# Redesigning a minibinder against a YlbF family regulator

The target, a YlbF family regulator: MPGRAGLAPRCSADGASEETVTDGTIKEGEALKAAREFAEALAETEEYQAFERAQVALQRDGAAQEAIRAFQERQQALGWELRFGIASDEDRAALQQLERAMLAVPSVQAYLEAQERLSRLCGELATLISETIGLSFVAGCGPGCACG

The starting minibinder: STPKEKLKKAAKDLAKAFVKLVKNLSGGSSSDDVKELIKNFKEFVKLLIIGAIDGDEEAAEKALEEFEKLV

This is the structural model for those sequences.
Amino acid sequence: MPGRAGLAPRCSADGASEETVTDGTIKEGEALKAAREFAEALAETEEYQAFERAQVALQRDGAAQEAIRAFQERQQALGWELRFGIASDEDRAALQQLERAMLAVPSVQAYLEAQERLSRLCGELATLISETIGLSFVAGCGPGCACG
Amino acid sequence: STPKEKLKKAAKDLAKAFVKLVKNLSGGSSSDDVKELIKNFKEFVKLLIIGAIDGDEEAAEKALEEFEKLV
């Protein structure tokens, strides 16, 4: 099983610590628990799992890794010239050729497509969270605040 | 239930938990202070999601801890 099996080695899943001694941490614990439940639910989505599979496939594709390295090295070598808009036409064309070669690799294409799908899902979630925050504040208003 | 339906419910529950935290911390606060806290929370959610995308759960938890220090 690629993906999660290659993540950081967690020798102990939970260091059971008794940090519930003070009452002041109860509300903060609820927020952290909700954040964990959110992250776990995100991990169950096809968008996230497809991204994980694509990431592993990209890491294992030597041709993809070489193409990425070649592009990034040239981009870094031109960093000054690109930032100030003084890169020559030849330098820009060479960088574009390396970019096209990288983007032609199927594992790179799959990774970028999966990343875009996951990014769109995350954008939808950010919108939903923002709307929910607004509604939760208004809901304390009562009937006179006819908020939709 | 579909995984996306569970995710949307978890997102709503997270937002509601955040509102409770904000109300606890800001009692009687100005609307500008509340707007700043909401903006910081949205940025925290982005960092949490970015950590999930990279598959680094520790980075996501550190982002939450940093947000808690700001409030």

All structures and binding outcomes here are computational predictions, and none has been measured.

## Variant 1

Swapping the binder's P to Q at position 3 and L to F at position 14 was predicted to loosen binding. P3 had rested on target T45, and L14 on target A34, A35 and F38. The variant could not be placed reliably, so the cause was uncertain, though a rigid ring may have crowded leucine's site. The starting design remained the baseline.

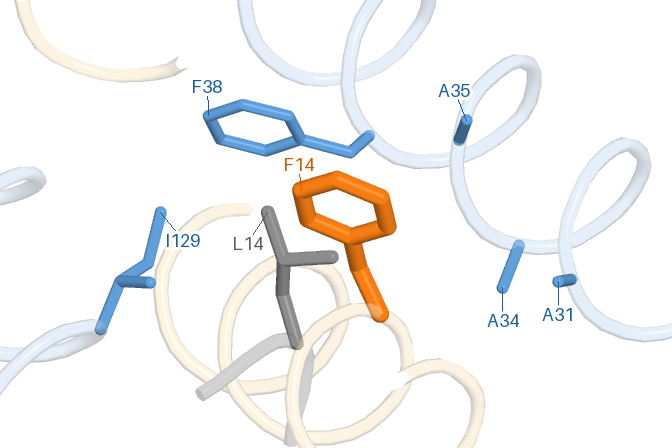
L to F at position 14 near target A34, A35 and F38, with the old side chain gray, the new orange and target residues blue. Each close-up shows one of several predicted models, with close polar atoms joined by dashes; only those that persist from model to model count as bonds in the text.

## Variant 2

According to the structural model, L to A at position 7 with A to I at position 52 increased binding. In the first helix, L7 had touched target F38, A41, L42, T45, L121 and L125; alanine kept only A41 and L125. In the second helix, I52 replaced a backbone hydrogen bond to target Y48 with packing against target A39, L42 and Y48. Shifting hydrophobic bulk between helices may have seated the binder better. Both swaps were kept.

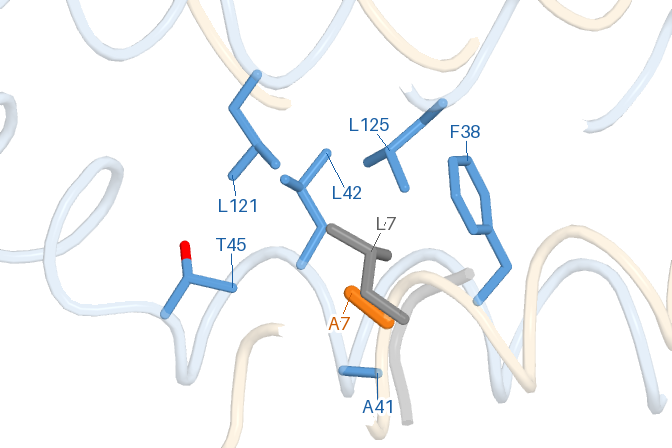
L to A at position 7 near target A41, L42 and L125.

## Variant 3

With A to D at position 15 and A to V at position 17, predicted binding deteriorated sharply versus the baseline. A15 had faced target I129 and T132, and A17 target E30 and A31. No dependable pose emerged. Burying aspartate's charge against isoleucine was a plausible cause, although valine's branching could also have hurt. Neither swap was kept.

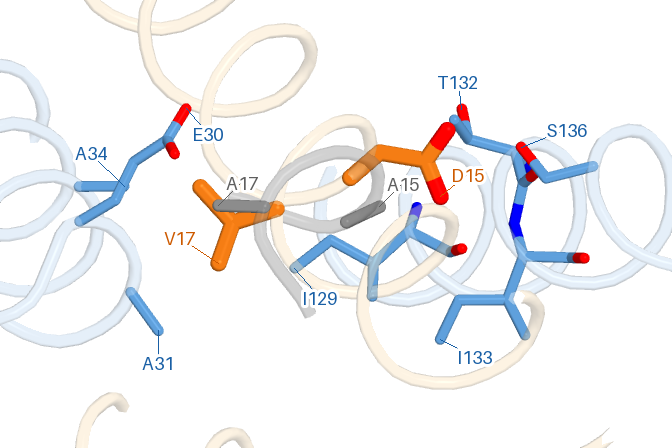
A to D at position 15 and A to V at position 17, overlaid on the earlier pose near target A31, I129 and T132.

## Variant 4

A to W at position 11 and L to W at position 14 were expected to lower affinity greatly. A11 had sat against target F38 and I129, and L14 against target A34, A35 and F38. The variant had no trustworthy placement, perhaps because this close-fitting helix face lacked room for tryptophan, the largest side chain. The baseline stood.

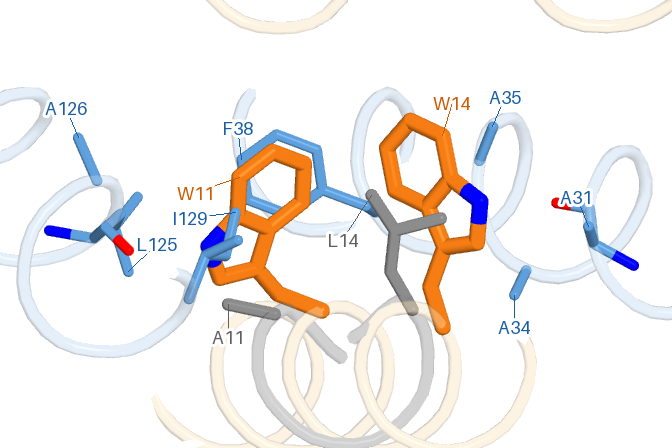
A to W at position 11 and L to W at position 14, overlaid on the earlier pose near target A34, F38 and I129.

## Variant 5

Given I to L at position 49 and I to V at position 53, the binder was predicted to bind much more tightly. L49 retained target F38 and C122 and added A126. V53 retained target L118 and C122, added Q115 and S119, and formed a backbone hydrogen bond to Q115. Both positions stayed hydrophobic, so altered branching and size probably let the second helix settle closer. Both swaps entered the baseline.

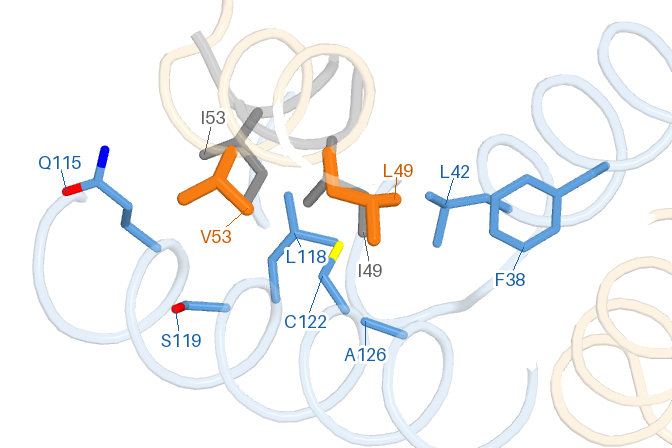
I to L at position 49 and I to V at position 53 near target F38, Q115, C122 and A126.

## Variant 6

In the model, I to A at position 52 with V to K at position 53 decreased binding substantially. A52 kept target Y48 but lost L42. K53 merely grazed target F51 and Q115, giving up valine's packing and backbone hydrogen bond. Alanine was probably too short, or lysine too polar, for this largely hydrophobic patch. Both were discarded.

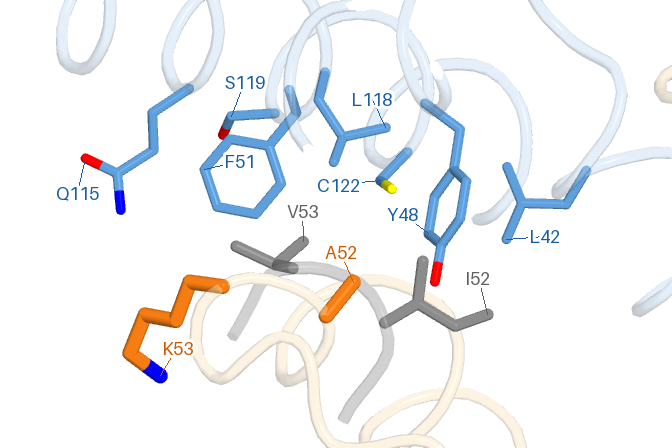
I to A at position 52 and V to K at position 53 near target L42, Y48 and Q115.

## Variant 7

After A to E at position 10 and F to L at position 67, computed binding fell far below the baseline. A10 had touched target F38; glutamate also reached target A41 and E37, bringing negative charges together. In the third helix, L67 only brushed target A31, L32 and A35, where phenylalanine had packed. Repulsion, lost packing or both could explain the result, and neither swap was retained.

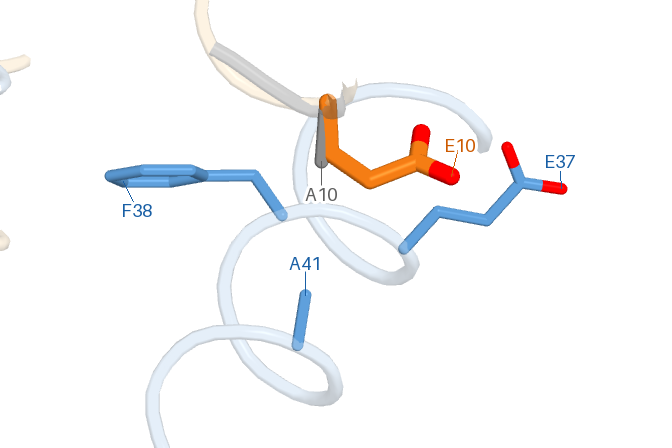
A to E at position 10 near target E37, F38 and A41.

## Variant 8

E to V at position 61 and L to D at position 64 were expected to reduce affinity severely. E61 had formed a salt bridge with target R36, while L64 lay against target A35 and R36. Neither replacement held a lasting contact. Aspartate apparently could not substitute for leucine's nonpolar surface, even with an arginine nearby. The baseline was unchanged.

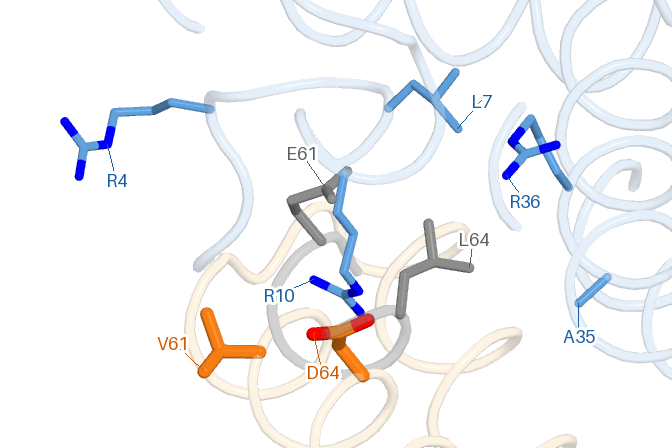
E to V at position 61 and L to D at position 64, with target A35 and R36.

## Variant 9

Carrying N to V at position 24 and L to A at position 49, the binder was predicted to bind far more loosely. V24 kept target K27 and added D23. A49, however, lost target F38 and A126 and scarcely reached C122. A gap in the hydrophobic interface seemed the likelier cause, though the swaps were not separated. Both were dropped.

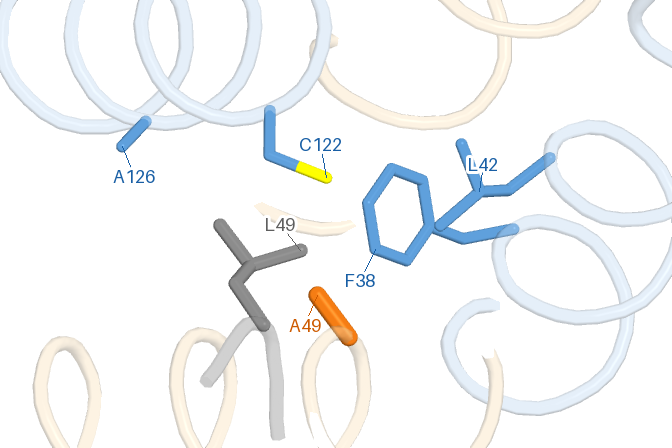
L to A at position 49 near target F38, C122 and A126.

## Variant 10

According to the model, K to R at position 23 with E to P at position 65 left binding essentially unaffected. K23 had only skimmed target S136, and R23 made no persistent contact; nor did either residue at position 65. Their marginal role may explain why even proline, usually disruptive in helices, was tolerated. Neither swap was adopted.

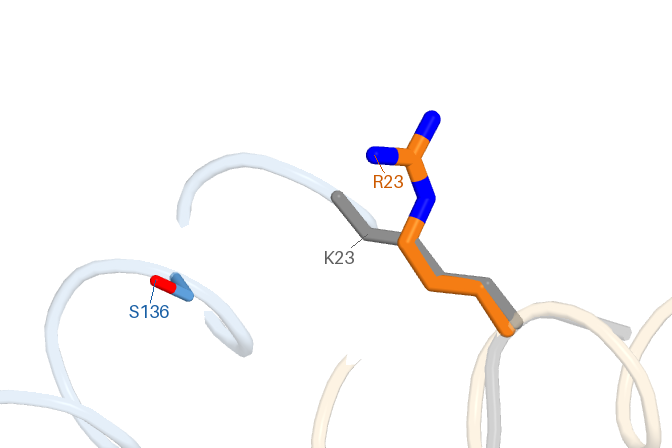
K to R at position 23, with target S136.

## Variant 11

With L to V at position 21 and G to I at position 55, modelled binding deteriorated greatly. L21 had packed against target K27, whereas the shorter valine only grazed K27 and A31. Loop residue G55 had lightly touched target F51 and Q55, and isoleucine held no stable contact. Glycine allows backbone angles that isoleucine resists, so loop strain may have contributed. The baseline stayed.

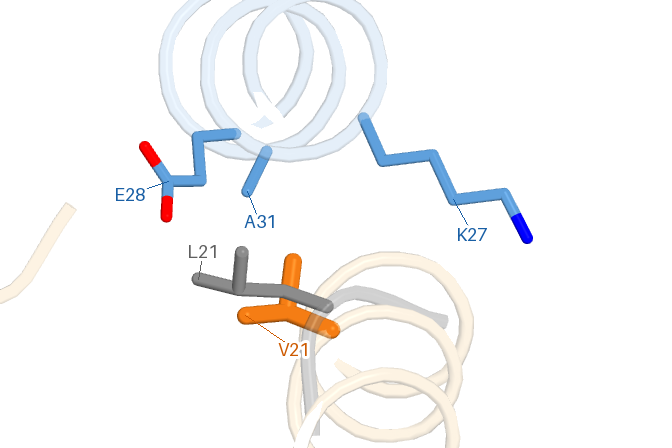
L to V at position 21 near target K27, E28 and A31.

## Variant 12

A to L at position 7 and I to A at position 52 were expected to lower affinity sharply. This reversed variant 2. L7 regained its broad contacts, including target F38, L42 and L121, while A52 lost target L42 and Y48. Touching more residues evidently did not guarantee a better fit, although neither position was tested alone. A7 and I52 remained.

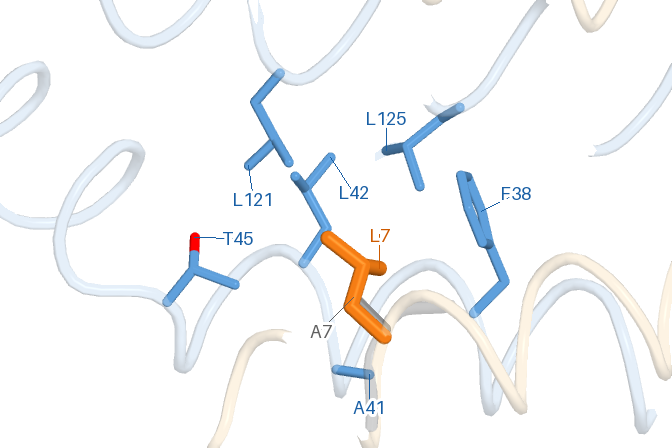
A to L at position 7 near target F38, L42 and L121.

## Variant 13

Swapping L to A at position 14 and E to L at position 68 was predicted to loosen binding greatly. L14 had packed against target A34, A35 and F38, and E68 against target L32. The variant's pose was too uncertain to interpret. Alongside the phenylalanine and tryptophan variants, this suggested that position 14 needed leucine's size and shape, though each carried another swap. Neither change was kept.

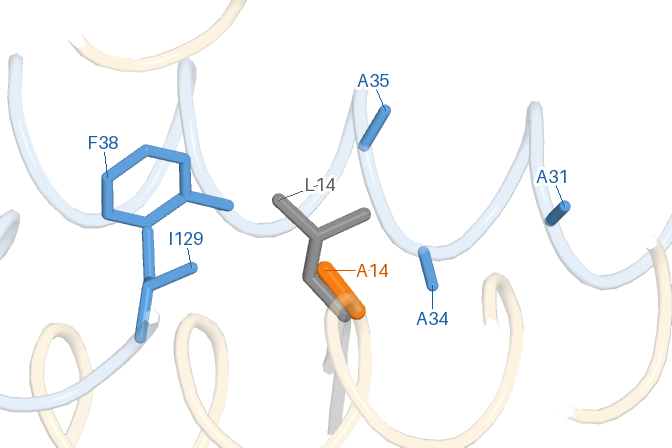
L to A at position 14 near target A34, A35 and F38.

## Variant 14

The model indicated that F to Y at position 44 with A to L at position 60 decreased binding considerably. Y44 lost phenylalanine's contact with target A35. L60 reached target A39 and Y48, where alanine had made no steady contact. Tyrosine's hydroxyl may have been costly to bury, or leucine may have crowded the interface. Both were set aside.

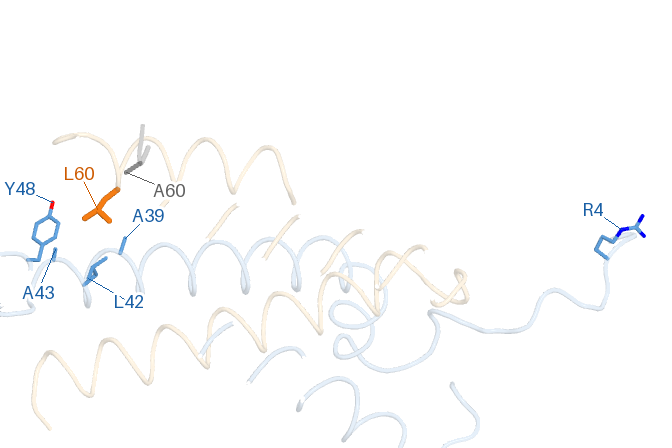
A to L at position 60 near target A39 and Y48.

## Variant 15

With K to Q at position 46, L to F at position 48 and D to N at position 54, predicted binding improved over the baseline. Position 46 had no regular target contact before or after. F48 kept target F38 and added A39. N54, like aspartate, lightly touched target F51, Y111 and Q115, and now also Q55. The ring's extra packing was a plausible cause, but removing either charge could have helped. All three swaps were carried forward.

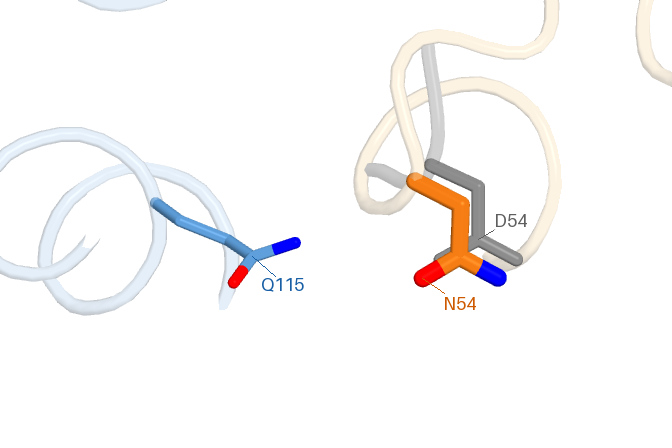
D to N at position 54 near target Q115.

## Variant 16

K to L at position 8 and N to L at position 24 were expected to leave affinity roughly intact. L8 kept target L128 and added L125; L24 kept target K27 and added D23 and G24. The added contacts brought no clear benefit, perhaps because they lay at the interface's exposed rim. The baseline was retained.

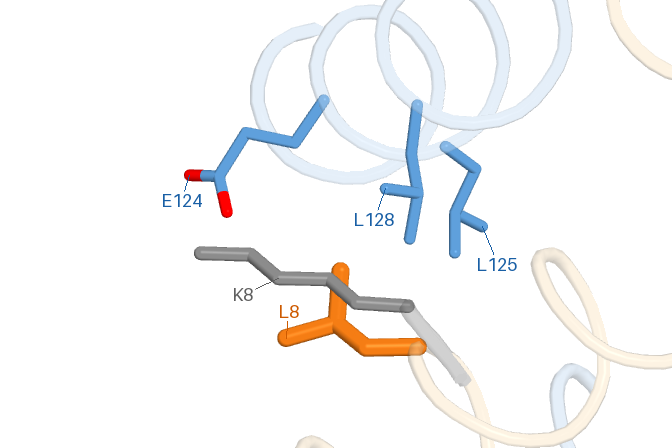
K to L at position 8 near target E124, L125 and L128.

## The resulting design

Variant 15 was the best overall, with far better predicted binding than the start. It combined the swaps from variants 2, 5 and 15.

Its sequence: STPKEKAKKAAKDLAKAFVKLVKNLSGGSSSDDVKELIKNFKEFVQLFLIGIVNGDEEAAEKALEEFEKLV

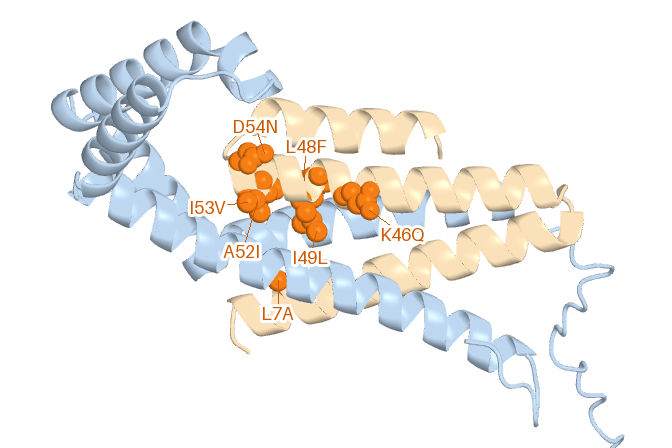
The final complex, with the target pale blue, the binder pale orange and side chains differing from the start as orange spheres.

## What this target wants from a binder

The predictions favored closely fitted hydrophobic packing around target F38, L42, C122 and I129. On the binder's first helix, that meant alanines at positions 7, 10, 11 and 15 and leucine at 14. On the second, it meant aromatic F44 and F48 with aliphatic L49, I52 and a compact V53. Binder L21, L64 and F67 extended the packing, and glycine appeared to suit loop position 55. Because swaps came in groups, these individual preferences remain inferences.

The predictions argued against charges at binder positions 10, 15, 53 and 64, large rings at 11 and 14, and trimming 14, 49 or 52 to alanine. They favored matching shape in the core over simply adding hydrophobic contacts at the edges.